# Design review: a nanobody against cyclic pyranopterin monophosphate synthase

The target is bacterial cyclic pyranopterin monophosphate synthase.

Target sequence: MGKLSHIDAENRPTMVDVSEKAAGSRTAHARTRVRLPETITAHISGEEIATKKGPVFATAIIAGVMAAKKTHELIPFCHPLGLENCKVAVELQGNDVVIDCHCKVHHKTGVEMEALTGASVAALTVYDMLKAMSHDIVIHETRLVSKTGGKQDFHRDD

Starting nanobody, numbered sequentially along the chain: QVQLQESGGGLVQPGGSLRLSCAASGLTISKKYMSWYRQAPGKERELVATTNGFDGSTQYADSVKGRFTISRDNAKNTVSLQMNSLKPEDTAVYYCNLQYVEKRILNEYWGQGTQVTVSS

In silico complex, binder last:
Amino acid sequence: MGKLSHIDAENRPTMVDVSEKAAGSRTAHARTRVRLPETITAHISGEEIATKKGPVFATAIIAGVMAAKKTHELIPFCHPLGLENCKVAVELQGNDVVIDCHCKVHHKTGVEMEALTGASVAALTVYDMLKAMSHDIVIHETRLVSKTGGKQDFHRDD
Amino acid sequence: QVQLQESGGGLVQPGGSLRLSCAASGLTISKKYMSWYRQAPGKERELVATTNGFDGSTQYADSVKGRFTISRDNAKNTVSLQMNSLKPEDTAVYYCNLQYVEKRILNEYWGQGTQVTVSS
């Protein structure tokens, strides 16, 4: 009877005990999309949107990386992790701001929540910095694209 | 070559104050994010305070809000952390951090750290 039991029949939140797992290289990639109305995108020049609060895409990159490092403070069942690497990429594709967050750690648990948090906070930052220009900004989907190094790898076709 | 050098750490009694300073060389701190992080023994490094070089806004960890103040001096190319009402829980190595994005690539630099010890 030595196996941990999870109370999953009712989908209750739980923290997985990782004290006995071997540490290894773990990666995750999350993506989110922010649809901007054309009234905003028609005024974009080059690779950035400048505001009085600063550059939108650069600020979102910084905010996403900082948030991924603080995921354990935001998501109650996440372990504190020392990320080896976190990269947030922000691209405008048509009217969509596409945000990709990649995280890597050497640890006993995965980093998919760190990647999802980084992407999500970067998206919220884009929204916040542009919200005075329009109420029609939409954050569409935030999804796990891939993860590696756990019991099973996952990869989503886009 | 970008370098960050912290100073101002030391031993202080509970309730005391210290002022940390971080001198940057190799680039200007204007329009950059400057932060202080800390790491206590056996713990992960945590964000303490951030100043945004574009609008001057600041953010603080809840554990230091109201006690610590981050400030920047672009002319001297320094960022400082005034730490008041220090508690034993503030004992850590404090690191200066600089971040900026150029051509959508995040650049990040760390200082070597300065020890702060709060103990009677």

All structures and effects described here are predicted by models, and none has been measured in an experiment.

## 1. Variant p.Tyr33Trp

The CDR1 substitution p.Tyr33Trp is predicted to be helpful. Tyr33 rests against the target's helical Ile62, and tryptophan keeps that contact while also reaching target Thr59. The larger ring probably covers more of the helix, outweighing the loss of contact between binder Leu47 and target Met66. This variant becomes the working design.

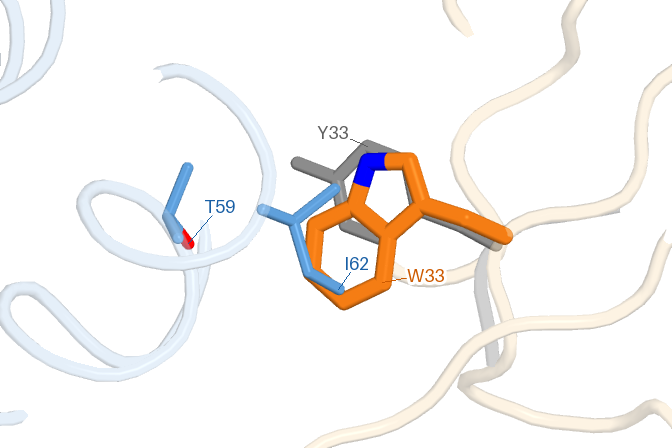
The p.Tyr33Trp site, with the old side chain in gray, the new one in orange, and target Thr59 and Ile62 in blue. Only one of the repeated predictions is pictured each time, with dashes for its possible hydrogen bonds; the text counts only contacts that most of the models share.

## 2. Variant p.Phe54Tyr and p.Gln99Met

With p.Phe54Tyr in CDR2 and p.Gln99Met in CDR3, the modelled interface improves. Tyrosine lies on the target loop at Gly54 and Pro55, as phenylalanine does. Gln99 only grazes the target helix, whereas methionine settles against target Met66. This flexible, nonpolar contact is a plausible source of the gain, although neither substitution is tested alone. Both enter the working design.

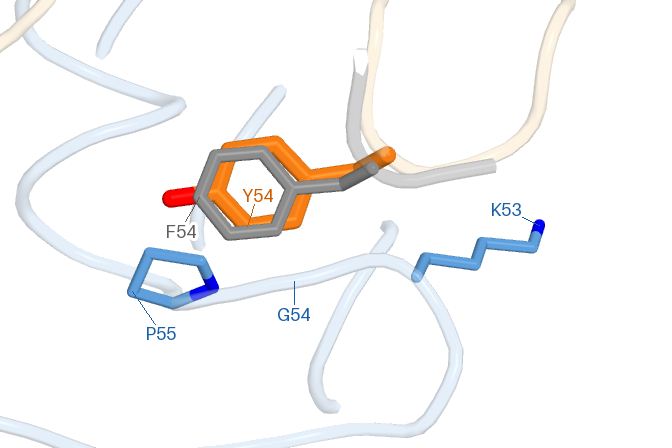
The p.Phe54Tyr site beside target Lys53, Gly54 and Pro55.

## 3. Variant p.Asn107Asp

In CDR3, p.Asn107Asp is predicted to be harmless but brings no gain. Neither side chain holds a lasting contact with the target, so the new charge seems to have no partner. Neighbouring binder Leu106 picks up target Ile62 without evident benefit. The working design keeps Asn107.

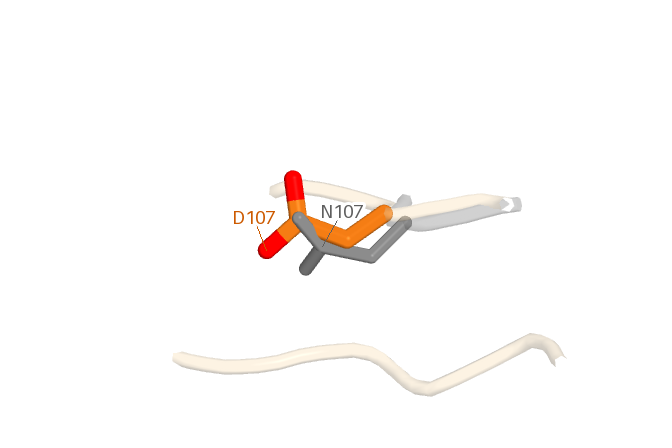
The p.Asn107Asp site, with no target residue near enough to show.

## 4. Variant p.Ser30Arg

Computed binding stays about level with p.Ser30Arg in CDR1. Serine has no stable partner on the target, and even the much longer arginine finds none, which suggests that this position lies outside the interface. The substitution is not carried forward.

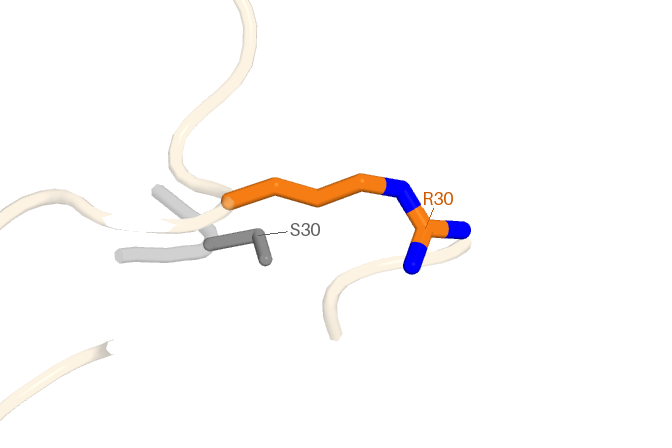
The p.Ser30Arg site, with no target residue within drawing range.

## 5. Variant p.Leu106Phe

The CDR3 variant p.Leu106Phe ranks about the same as the working design. Leucine touches target Val65, while phenylalanine spreads over Ile61 and Ile62 as well. Among other adjustments, binder Met99 gains target Ile62 and binder Trp33 loses target Met66. These changes may offset one another, so a broader contact need not mean a better design. Leu106 stays.

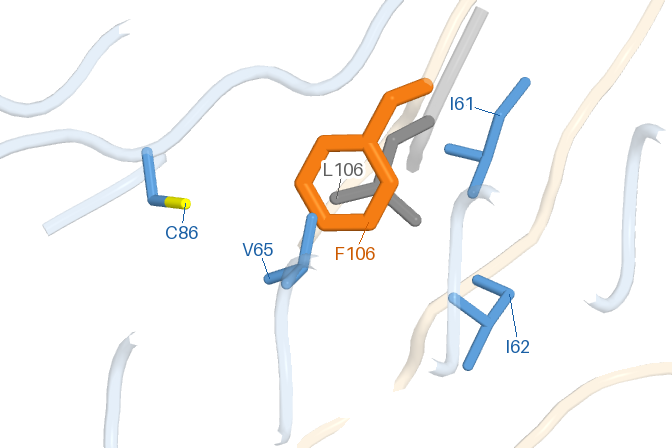
The p.Leu106Phe site with target Ile61, Ile62, Val65 and Cys86.

## 6. Variant p.Met99Trp

The modelled interface deteriorates severely with p.Met99Trp in CDR3. Methionine fits against target Met66, but with tryptophan the nanobody cannot be placed reliably on the target, so there are no new contacts to interpret. A bulky, rigid ring may be too large for a space that accepts glutamine or methionine. The working design retains Met99.

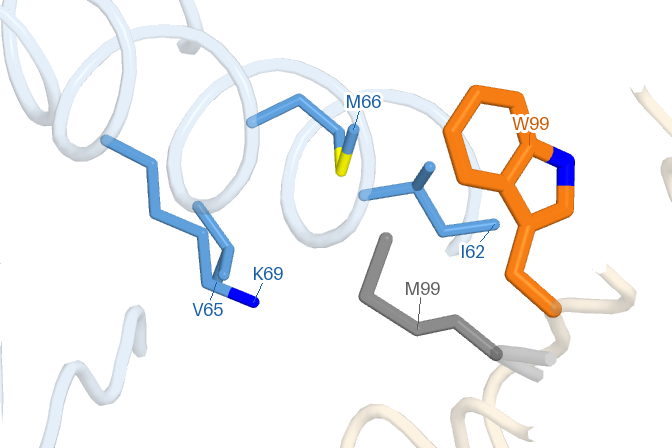
The p.Met99Trp site with target Ile62, Val65, Met66 and Lys69.

## 7. Variant p.Ser35Val and p.Arg104Val

Together, p.Ser35Val in CDR1 and p.Arg104Val in CDR3 are predicted to diminish binding. Arg104 hydrogen-bonds to the backbone of target Glu47 and Val90 and lies against Glu47 and Phe57. Valine cannot form those bonds and merely brushes target Ile61. Binder position 35 loses its faint contact with target Met66, and binder Glu44 its hydrogen bond to the target's Gly82 backbone. The arginine looks like the greater loss, but this pair cannot establish that. Neither substitution is kept.

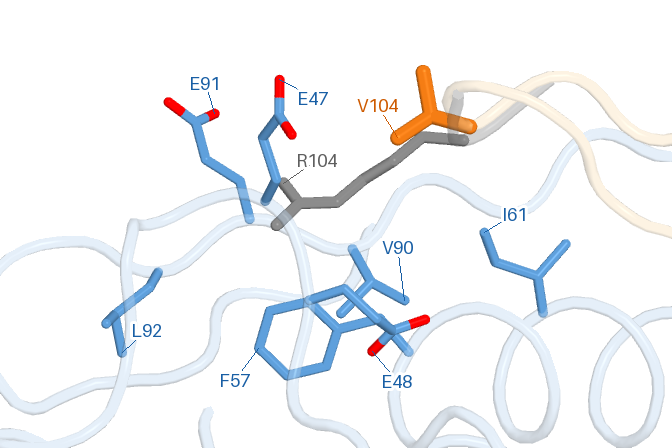
The p.Arg104Val site among target residues including Glu47, Phe57, Ile61 and Val90.

## 8. Variant p.Thr50Lys

Computed binding goes down sharply with p.Thr50Lys in CDR2. Threonine sits against target Met66, which lysine hardly touches. Binder Trp33 also leaves that methionine, and binder Glu44 loses target Leu81 and Gly82. New hydrogen bonds elsewhere, to target His72 and the Lys53 backbone, do not compensate. A long, charged side chain probably suits this nonpolar spot poorly, and Thr50 remains.

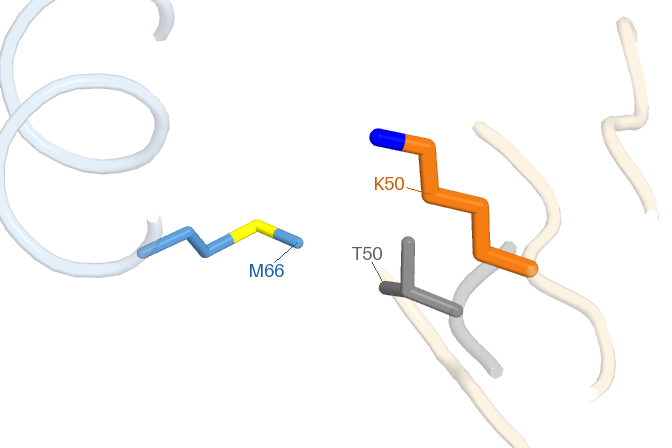
The p.Thr50Lys site next to target Met66.

## 9. Variant p.Thr50Gly

At the same position, p.Thr50Gly is predicted to be harmful. Removing the side chain removes its contact with target Met66, although binder Leu47 now reaches that residue. Binder Asp62 also comes near target Glu73, bringing like charges together. Lost packing and a more flexible backbone could both contribute. The working design is unchanged.

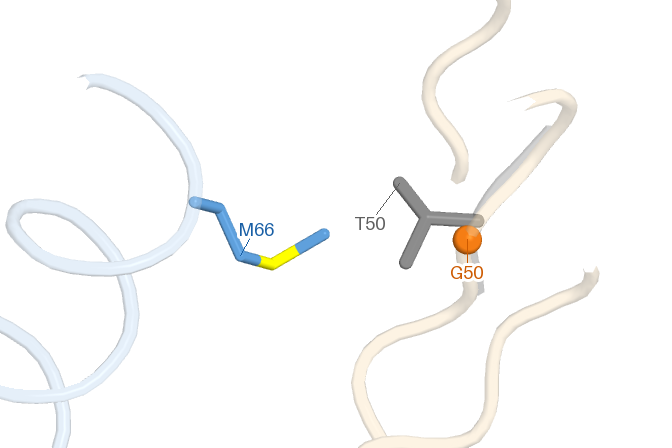
The p.Thr50Gly site next to target Met66.

## 10. Variant p.Tyr54Glu and p.Leu106Ile

Combining p.Tyr54Glu in CDR2 with p.Leu106Ile in CDR3 gives a variant that ranks worse. Glutamate keeps the contact with target Pro55 but loses Gly54, while isoleucine keeps target Val65 and adds Ile61. Replacing a flat ring with a carboxylate may weaken packing on the target loop, though isoleucine's different branching could also matter. Both substitutions are dropped.

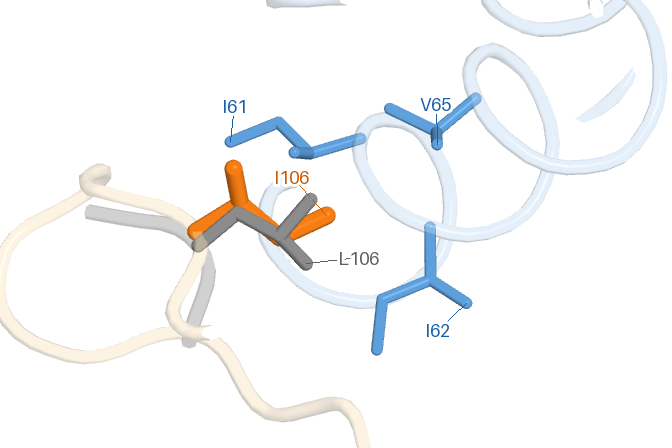
The p.Leu106Ile site with target Ile61, Ile62 and Val65.

## 11. Variant p.Arg104Val

On its own, p.Arg104Val is predicted to diminish binding. The hydrogen bonds to the backbone of target Glu47 and Val90 disappear, as does the packing on Phe57, leaving only glancing contacts. Binder Trp33 also loses target Met66. This substitution is therefore harmful in the model even without p.Ser35Val, probably because valine lacks arginine's reach and hydrogen-bond donors. Arg104 is retained.

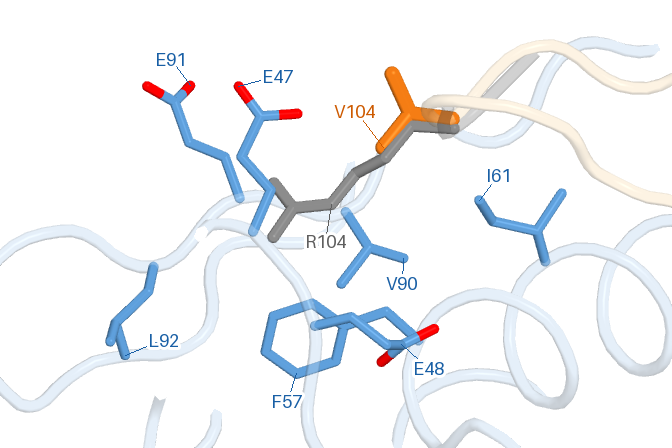
The p.Arg104Val site with nearby target residues, including Glu47, Phe57, Ile61 and Val90.

## 12. Variant p.Met99Lys and p.Arg104Asn

With p.Met99Lys and p.Arg104Asn, both in CDR3, the modelled interface deteriorates. Lysine still meets target Met66 but brings a charge to a nonpolar contact. Asparagine rests on target Ile61 and, though polar, seems too short to reproduce arginine's backbone bonds. The nanobody also shifts on the target, and its Glu44 leaves target Pro80 and Leu81 to approach the like-charged Glu73. The effects cannot be separated, and neither substitution is adopted.

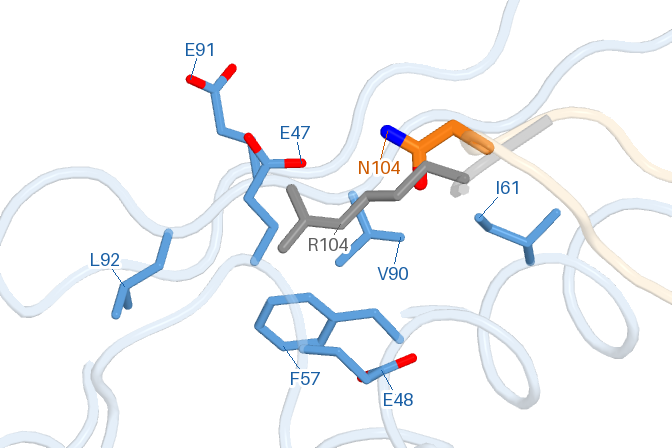
The p.Arg104Asn site among target residues including Glu47, Phe57, Ile61 and Val90.

## 13. Variant p.Ser35Lys and p.Tyr54His

The pairing of p.Ser35Lys in CDR1 and p.Tyr54His in CDR2 ranks far worse. Histidine preserves the ring's contacts with target Gly54 and Pro55. Lysine presses on target Met66, which serine only skims, while binder Trp33 loses that methionine and binder Glu44 loses target Leu81 and Gly82. Crowding and charge beside Met66 are a reasonable explanation, although histidine may contribute. The working design keeps Ser35 and Tyr54.

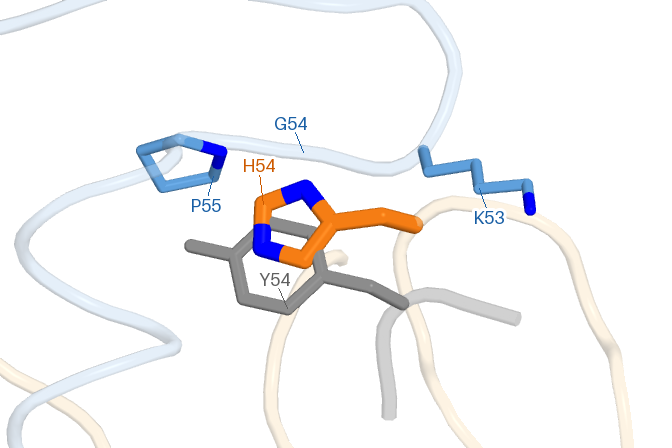
The p.Tyr54His site beside target Lys53, Gly54 and Pro55.

## 14. Variant p.Val101Ile

Computed binding goes down with p.Val101Ile in CDR3. Both side chains sit against Ala58, Ile61 and Ile62 of the target helix, so the contacts do not explain the result. The site may simply be too snug for an extra carbon. Val101 stays.

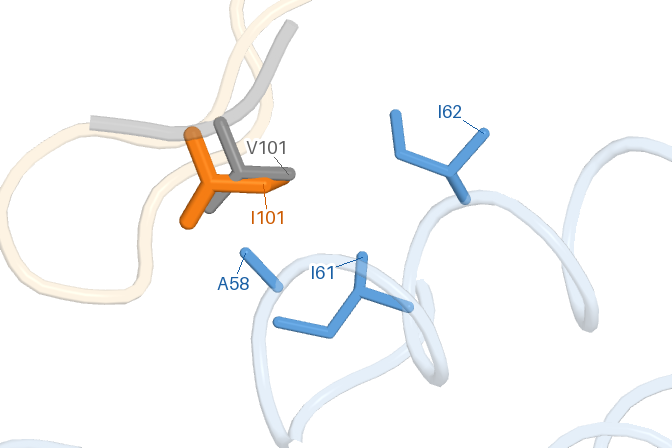
The p.Val101Ile site with target Ala58, Ile61 and Ile62.

## 15. Variant p.Thr50Leu

The CDR2 substitution p.Thr50Leu is predicted to be harmful. Leucine maintains the contact with target Met66, but binder Glu44 loses target Leu81 and its bond to the Gly82 backbone. Separation of binder Glu46 from the like-charged target Glu73 does not make up for this. Taken with lysine and glycine, the result suggests that position 50 needs a side chain, but a compact one. Threonine is kept.

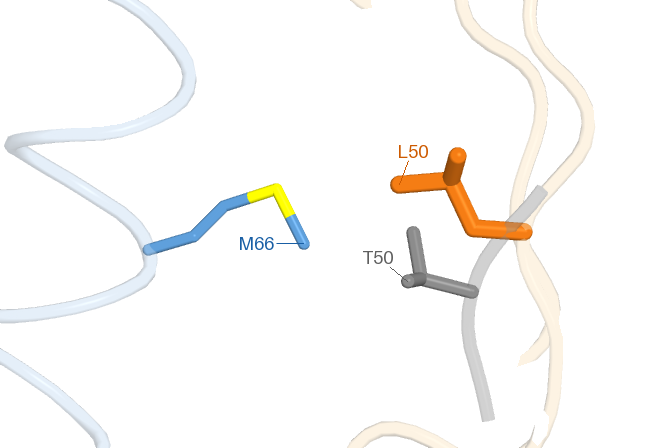
The p.Thr50Leu site next to target Met66.

## 16. Variant p.Tyr54Arg and p.Arg104Ile

Introducing p.Tyr54Arg in CDR2 with p.Arg104Ile in CDR3 is predicted to diminish binding greatly. No dependable arrangement of the complex emerges, so the new contacts are unknown. The variant removes both the ring on target Gly54 and Pro55 and the donors to the backbone of target Glu47 and Val90, which may be too much to lose at once. Neither substitution goes forward.

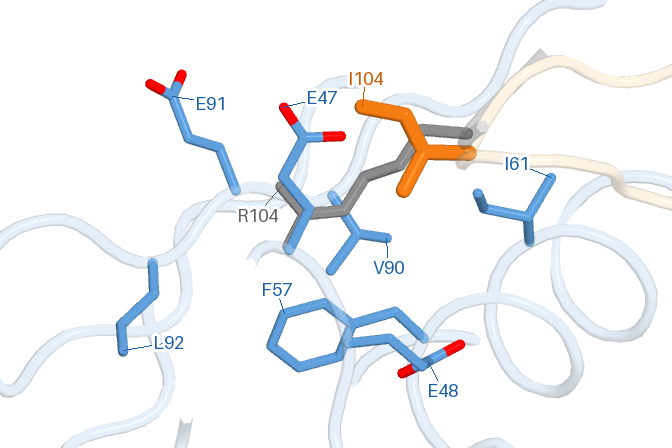
The p.Arg104Ile site with target residues including Glu47, Phe57, Ile61 and Val90.

## 17. Variant p.Tyr54Ser and p.Tyr100Met

The variant carrying p.Tyr54Ser in CDR2 and p.Tyr100Met in CDR3 ranks worse. Serine gives up the packing on target Gly54 and Pro55 and only grazes Lys53 and Thr59. Methionine loses the light touch that binder Tyr100 has on target Ile62. Binder Tyr37 gains a hydrogen bond to target Lys69, but binder Asp62 nears the like-charged target Glu73. The result fits a preference for a ring at binder position 54 without isolating it, and both tyrosines remain.

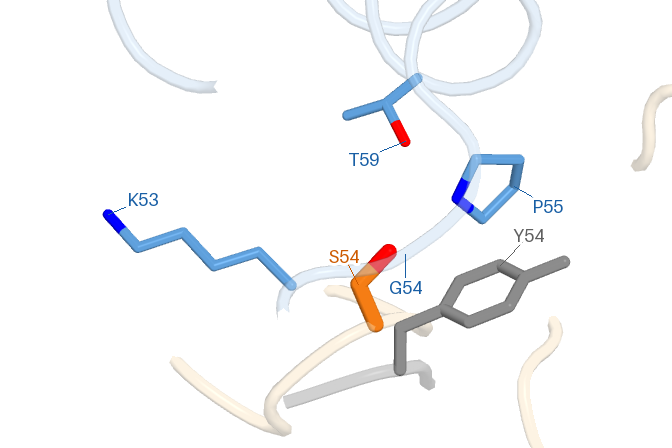
The p.Tyr54Ser site beside target Lys53, Gly54, Pro55 and Thr59.

## 18. Variant p.Asp55Asn

Computed binding is essentially unchanged by p.Asp55Asn in CDR2. Aspartate and asparagine each make only marginal contact with target Lys53, so the negative charge appears to contribute little. The working design keeps Asp55.

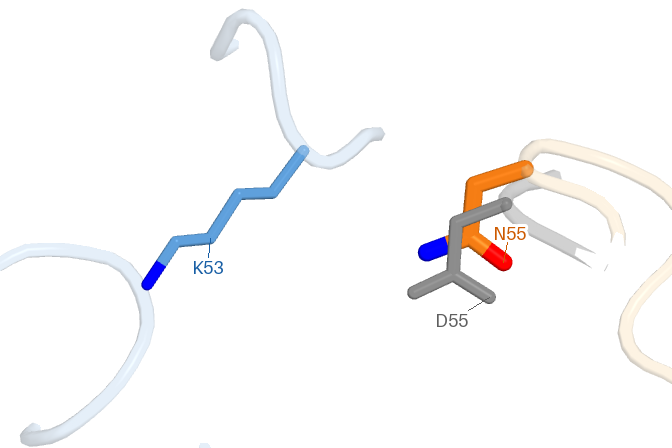
The p.Asp55Asn site near target Lys53.

## The final design and what the target wants

The best design overall is variant 2, which carries p.Tyr33Trp, p.Phe54Tyr and p.Gln99Met. It ranks far better than the starting nanobody, and its interface is predicted with moderate confidence.

Final sequence: QVQLQESGGGLVQPGGSLRLSCAASGLTISKKWMSWYRQAPGKERELVATTNGYDGSTQYADSVKGRFTISRDNAKNTVSLQMNSLKPEDTAVYYCNLMYVEKRILNEYWGQGTQVTVSS

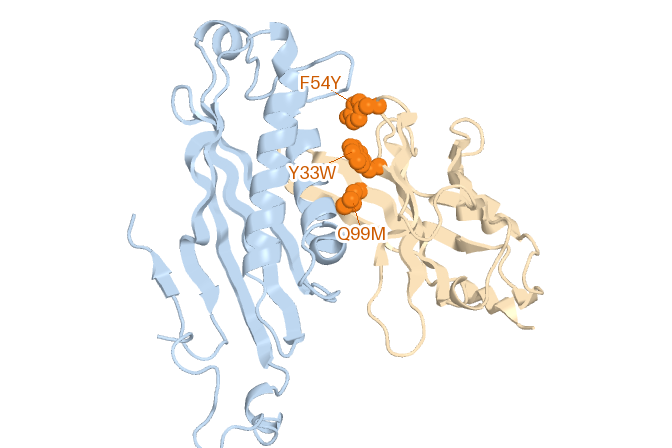
The whole final complex, with the target in pale blue, the binder in pale orange, and binder Trp33, Tyr54 and Met99 as orange spheres.

The predictions favor well-fitted, largely nonpolar cover for the target helix from Ala58 to Met66. On the binder, that means a broad aromatic ring at position 33, a compact threonine at 50, a flexible methionine at 99 and valine at 101. Position 106 accepts leucine or phenylalanine.

Around this core, the predictions favor a long hydrogen-bond donor, arginine, at binder position 104 to reach the backbone of target Glu47 and Val90. They also lean toward an aromatic ring at 54 over target Gly54 and Pro55, though that evidence comes only from paired substitutions. Binder Glu44 meets the target loop from Pro80 to Gly82, while target Lys69 packs against binder Tyr37 and forms a salt bridge with binder Glu108. No variant tests those binder positions directly.

The substitutions tried at binder positions 30, 55 and 107 make little predicted difference. The predictions argue against extra bulk at 50, 99 or 101, removing the side chain at 50, shortening Arg104, and placing lysine beside the target's Met66.